The target is a DUF2383 domain-containing protein. The site is a mostly helical surface with an acidic patch beside a stretch of small hydrophobic and aromatic side chains, and the binder is an antibody Fv.

Target sequence: MTYTNAEAREQLLEDLASATDQIAQSLACLAEAYEQLDEHTADQLEQSLFAPVQHAYGRARRAYTEFASRYGLPARSFESPSPGPESQDARALIERAGDAAGEADQAIGDLQDSMLPVEVGDPELRAGLSEVRALISEVPARARSLIRTVGR

Starting Fv: VH: EVQLVQSGAEVKKPGESLKISCKGSGYTFTSFYIGWVRQMPGKGLEWMGYIFPRALNTRYSEKFKVQVTISADKSISTAYLQWSSLKASDTAMYYCARSHSKRFRSFDFDVWGQGTLVTVSS VL: DIVMTQTPLSLSVTPGQPASISCRSSQSVLRGDDTNLLHWYLQKPGQSPQLLIYEASKRFSGVPDRFSGSGSGTDFTLKISRVEAEDVGVYYCMQTLQKPFTFGQGTKVEIK

H: and L: mark the antibody's heavy and light chains, and unprefixed residues are the target's. Numbering is sequential along each chain. All structures and binding outcomes here are computed, not measured. Each variant is built on the best design so far, called the reference, which begins as the starting Fv.

## Variant 1: H:Y50H

H:Tyr50, in CDR-H2, lies against Glu35 and hydrogen-bonds to it. Under H:Y50H, predicted binding is worse. The histidine makes no lasting contact, and H:Arg59 loses its salt bridge to Glu35. The shorter side chain probably cannot reach where the tyrosine hydroxyl does.

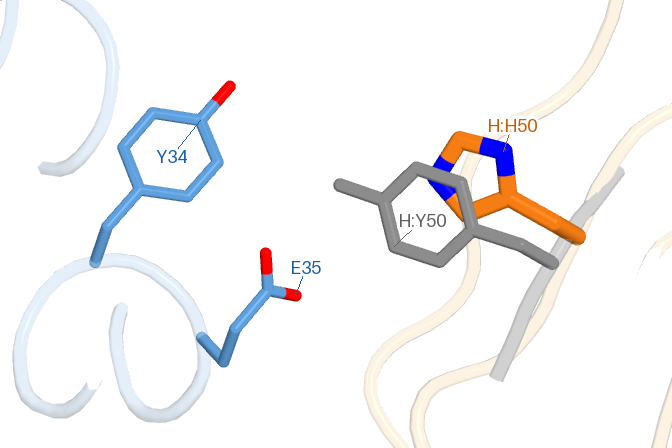
H:Y50H near Tyr34 and Glu35, with the old side chain gray, the new one orange and target residues blue. The close-ups each come from a single predicted structure, whose polar contacts are dashed; the text follows the consensus of the predictions, so the two can differ.

## Variant 2: H:S99V + H:R105F

In CDR-H3, H:Ser99 has no consistent target contact, while H:Arg105 rests on Tyr34 and Phe50 and pairs with Glu35. The modelled complex is likely far looser than with the reference. No reliable pose emerges, so contacts cannot explain the result. Removing a positive charge near an acidic patch is a plausible cause, but the valine may contribute.

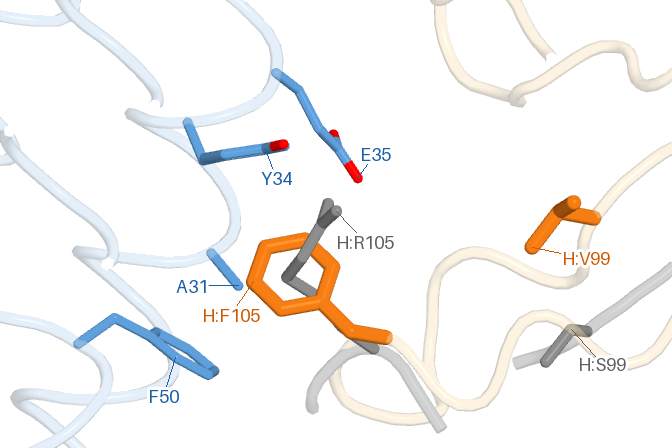
H:S99V + H:R105F with Ala31, Tyr34, Glu35 and Phe50.

## Variant 3: H:F52Y + L:G32T

H:Phe52 in CDR-H2 touches Glu35, and the backbone of L:Gly32 in CDR-L1 hydrogen-bonds to His55. In the prediction, the pair appears neutral, so neither is kept. H:Tyr52 adds packing and a hydrogen bond with Glu32, while L:Thr32 bonds to the Ala51 backbone and leans on His55. The mutations may each do little, or they may cancel.

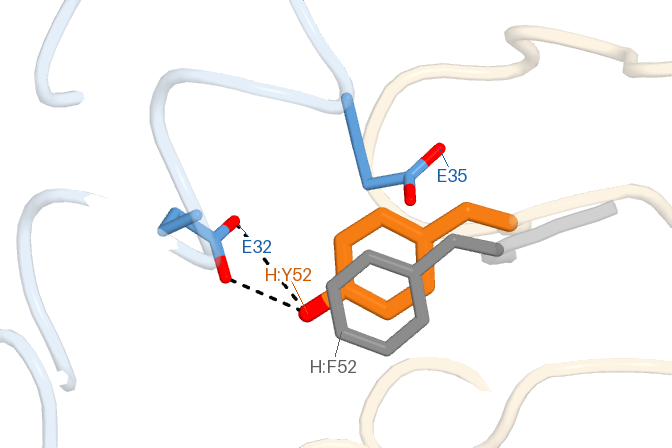
H:F52Y beside Glu32 and Glu35.

## Variant 4: L:G32L

Now L:Gly32, with its backbone bond to His55, changes alone. The predicted effect on binding is an improvement, and this becomes the reference. Leucine lies against Ala51 and His55, and H:Arg105 picks up contact with Ala31. Covering helix surface that glycine leaves open seems worth more than the lost hydrogen bond.

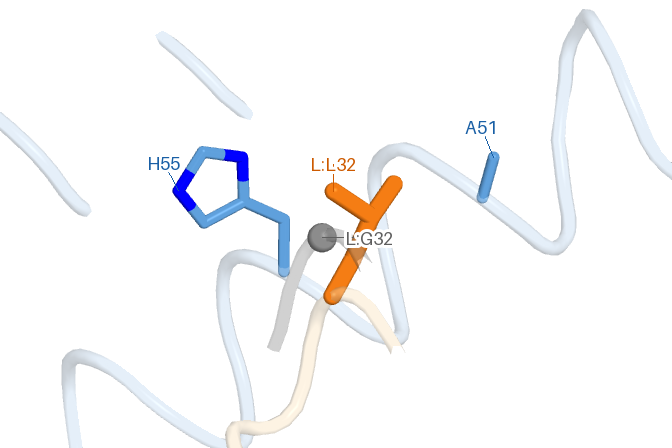
L:G32L beside Ala51 and His55.

## Variant 5: H:N57Y

H:Asn57 in CDR-H2 touches Glu35 and hydrogen-bonds to the backbone of Glu35 and Leu37. With H:N57Y, computed binding is far worse. The Fv can no longer be placed with confidence. A small amide suits close approach to a backbone, and a bulky ring probably cannot fit there and make the same bonds.

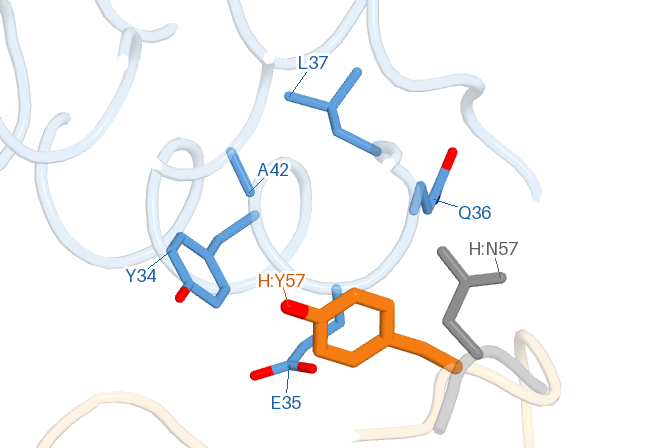
H:N57Y laid onto the earlier design's pose, near Glu35, Gln36 and Leu37.

## Variant 6: H:Y33S + H:F52Y

H:Tyr33 in CDR-H1 contacts and hydrogen-bonds to Glu35, and H:Phe52 now touches both Glu32 and Glu35. The predicted complex is likely tighter than with the reference, and both mutations carry forward.

H:Ser33 only grazes Glu35, H:Tyr52 adds a hydrogen bond to Glu32, and H:Asn57 stops packing against Glu35. The new bond may help, or serine may relieve crowding. Neither mutation is tested alone, so the credit belongs to the pair.

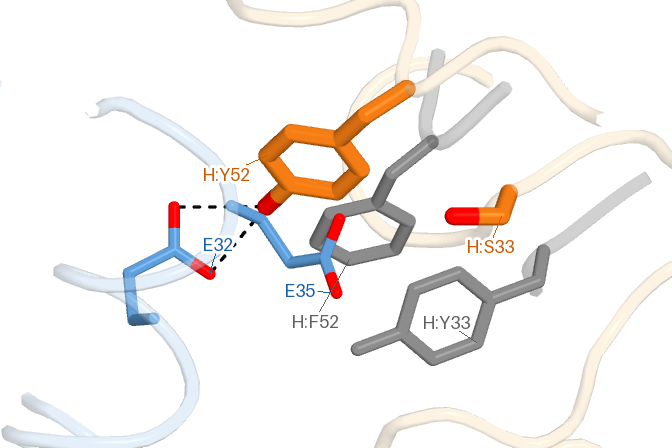
H:Y33S + H:F52Y with Glu32 and Glu35.

## Variant 7: H:F107K + L:L32F

H:Phe107 in CDR-H3 just brushes Glu35, while L:Leu32 covers Ala51, Gln54 and His55. As modelled, the pair appears to compromise binding severely.

H:Lys107 gains a salt bridge to Glu35, and L:Phe32 leaves His55 and reaches Glu46 and Phe50. Meanwhile H:Phe104 shifts from Ala24 and Leu27 toward Ala31, Tyr34 and Phe50, and H:Lys102 loses its backbone bond to Ser80. Displacing CDR-H3 probably outweighs the new charge pair, though either mutation could be responsible.

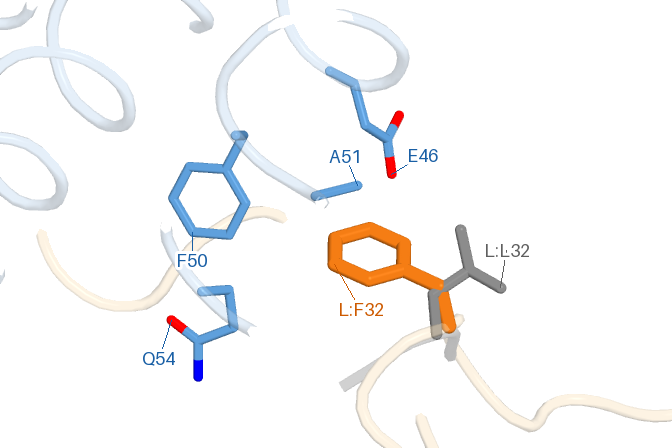
L:L32F near Glu46, Phe50, Ala51 and Gln54, with the old binder laid onto the new pose.

## Variant 8: H:A55W + L:D34Q

H:Ala55 in CDR-H2 sits against Gln36, and L:Asp34 in CDR-L1 forms a salt bridge with Arg62. Judged against the reference, the computed effect is a large reduction in binding.

Tryptophan bonds to Glu32 and spreads over Glu32, Glu35 and Gln36, but L:Gln34 finds no stable partner. H:Arg54 and L:Arg31 gain contacts, while the links from H:Asn57 to Gln36, H:Arg105 to Glu35 and the L:Asp33 backbone to Arg61 disappear. The lost Arg62 pairing, the added bulk or both may be the cause.

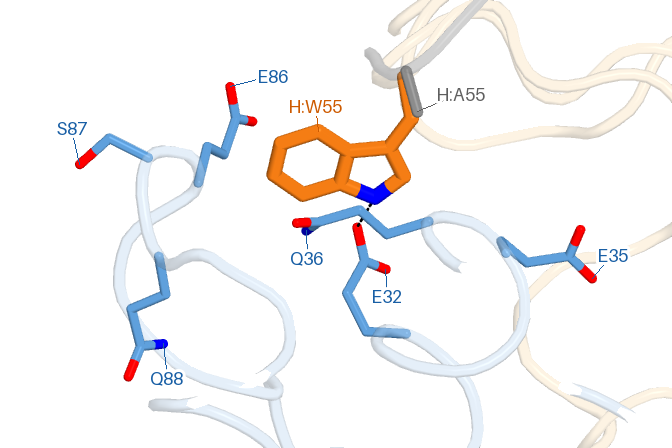
H:A55W with Glu32, Glu35, Gln36 and Glu86.

## Variant 9: H:R105K + L:R31K

H:Arg105 lies across Ala31, Tyr34 and Phe50 and pairs with Glu35, while L:Arg31 in CDR-L1 touches Gln54. Under these mutations, predicted binding is worse. Both lysines keep the packing, H:Lys105 pairs with Glu46 instead, and H:Phe107 settles against Glu35. These contacts do not clearly explain the drop. Arginine's broad guanidinium group may matter at one or both positions.

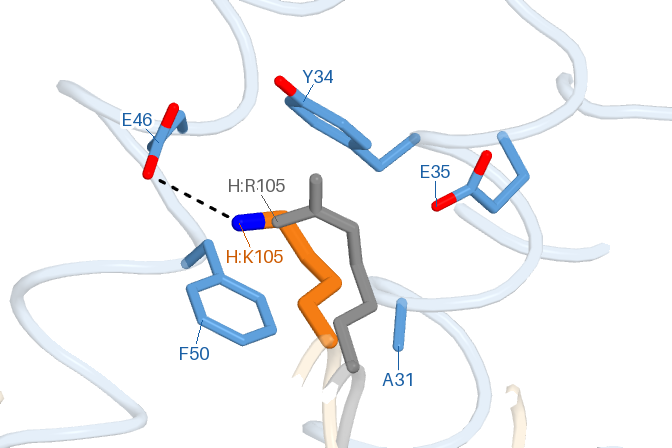
H:R105K among Ala31, Tyr34, Glu35, Glu46 and Phe50.

## Variant 10: H:R54Y

H:Arg54 in CDR-H2 forms salt bridges with Glu32 and Glu86. The modelled complex is likely about as tight as with the reference, so arginine stays. Tyrosine rests on Gln36 and Ser87 instead. Either the salt bridges contribute little, as is common for exposed ones, or the new packing compensates.

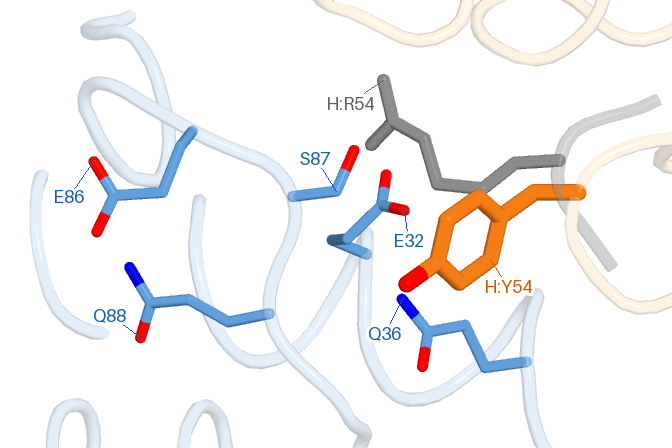
H:R54Y near Glu32, Gln36, Glu86 and Ser87.

## Variant 11: L:L32K

L:Leu32 lies over Ala51, Gln54 and His55. In the computation, L:L32K appears to weaken binding sharply. Lysine keeps only His55, H:Phe104 loses Pro81, and H:Arg105 loses its bridge to Glu35. This spot probably prefers nonpolar cover, and a positive charge may also sit poorly on the helix carrying Arg61 and Arg62.

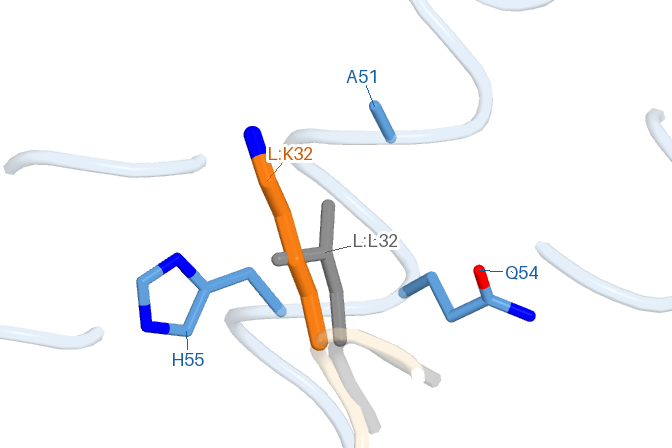
L:L32K beside Ala51, Gln54 and His55.

## Variant 12: H:S33K + H:F104I

H:Ser33 hardly reaches Glu35, whereas H:Phe104 in CDR-H3 nestles among Ala24, Leu27, Ala28, Tyr57, Ser80 and Pro81. The expected effect on binding is a large reduction.

H:Lys33 touches Glu35 without forming a salt bridge, and H:Ile104 contacts only Phe50 and Ser80. The H:Lys102 bond to Ser80 and the H:Arg105 bridge to Glu35 also go. Isoleucine likely cannot fill the space of the aromatic ring, although the lysine may share the blame.

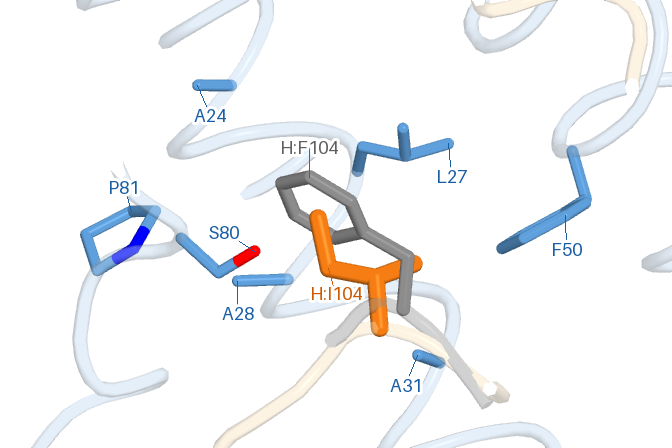
H:F104I with Ala24, Leu27, Ala28, Phe50, Ser80 and Pro81.

## Variant 13: H:Y50L + H:K102R

H:Tyr50 hydrogen-bonds to Glu35, and H:Lys102 in CDR-H3 bonds to Ser80 through its backbone. With this pair, computed binding is worse.

H:Leu50 has no persistent contact, and H:Arg102 moves to Pro83. H:Tyr52 lets go of Glu32 and H:Phe104 of Ala24, though H:Ser101 gains a bond to Glu35 and H:Arg59 touches Glu39. The result fits variant 1 in suggesting that H:Tyr50 matters, but the arginine's share is unknown.

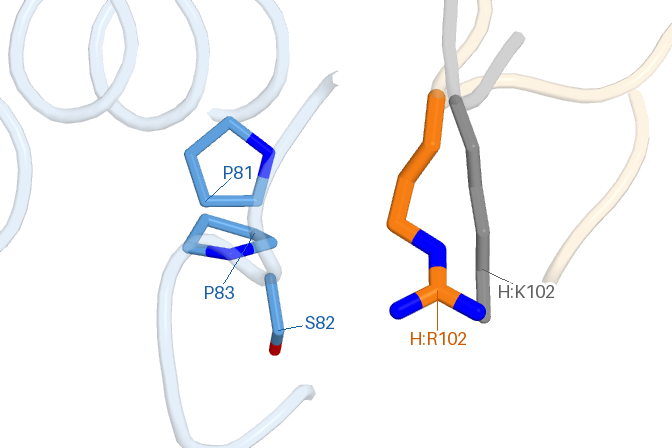
H:K102R near Pro81, Ser82 and Pro83.

## Variant 14: H:K102S + H:F107Y

H:Lys102 holds Ser80 through its backbone, and H:Phe107 only skims Glu35. The predicted complex is likely tighter than with the reference, and both mutations are kept.

H:Ser102 preserves the backbone bond, while H:Tyr107 packs against Glu35 and hydrogen-bonds to it. H:Arg105 gives up its Glu35 salt bridge and bonds to Tyr34, so that bridge seems dispensable here. The added tyrosine hydroxyl plausibly helps, but its effect cannot be separated from the serine's.

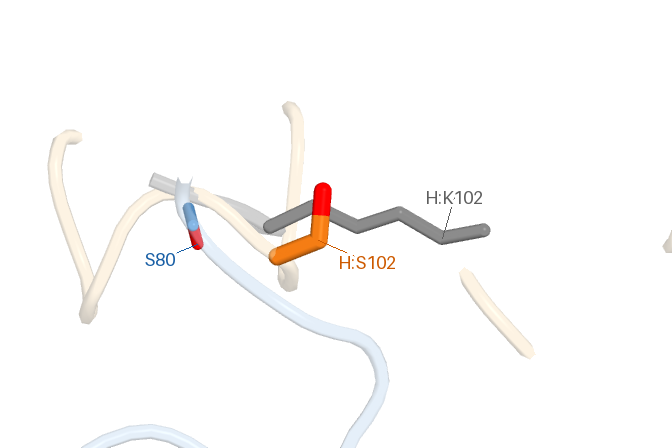
H:K102S beside Ser80.

## What the target wants

The best design is variant 14, carrying H:Y33S + H:F52Y + H:K102S + H:F107Y + L:G32L. It is predicted to bind far better than the starting Fv, with a confidently modelled interface.

Final Fv: VH: EVQLVQSGAEVKKPGESLKISCKGSGYTFTSFSIGWVRQMPGKGLEWMGYIYPRALNTRYSEKFKVQVTISADKSISTAYLQWSSLKASDTAMYYCARSHSSRFRSYDFDVWGQGTLVTVSS VL: DIVMTQTPLSLSVTPGQPASISCRSSQSVLRLDDTNLLHWYLQKPGQSPQLLIYEASKRFSGVPDRFSGSGSGTDFTLKISRVEAEDVGVYYCMQTLQKPFTFGQGTKVEIK

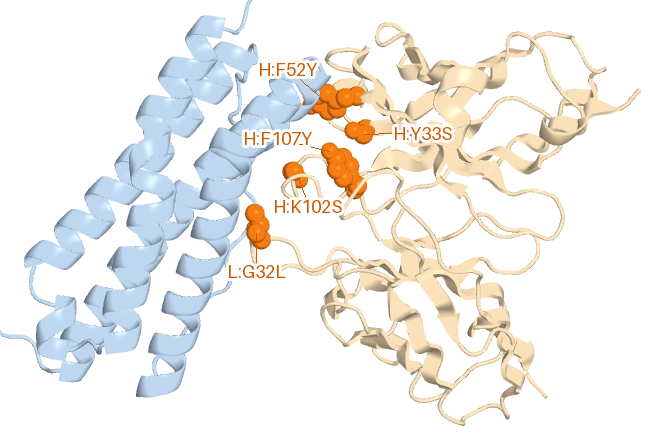
The final complex, with the target pale blue, the binder pale orange and side chains that differ from the start as orange spheres.

At the acidic patch, the predictions favor well-placed hydrogen-bond donors: H:Tyr50 and H:Tyr107 for Glu35, and H:Tyr52 for Glu32. The compact H:Asn57, together with H:Arg59, holds the neighboring target backbone. Serine suffices at H:33 and H:102, and H:54 accepts arginine or tyrosine.

Across the rest of the site, they favor an aromatic H:Phe104 against Ala24, Leu27, Ala28 and Tyr57, with H:Arg105 lying over Tyr34 and Phe50 and pairing with Glu46. On the light chain, they favor nonpolar L:Leu32 over Ala51 and His55, and acidic L:Asp33 and L:Asp34 facing Arg61 and Arg62.

The clearest predicted liabilities are histidine at H:50, tyrosine at H:57 and lysine at L:32. Replacing H:Phe104, H:Arg105 or L:Asp34 also looks risky, though that evidence comes only from paired mutations. Be wary, too, of a new salt bridge or a larger contact patch that arrives at the expense of existing contacts.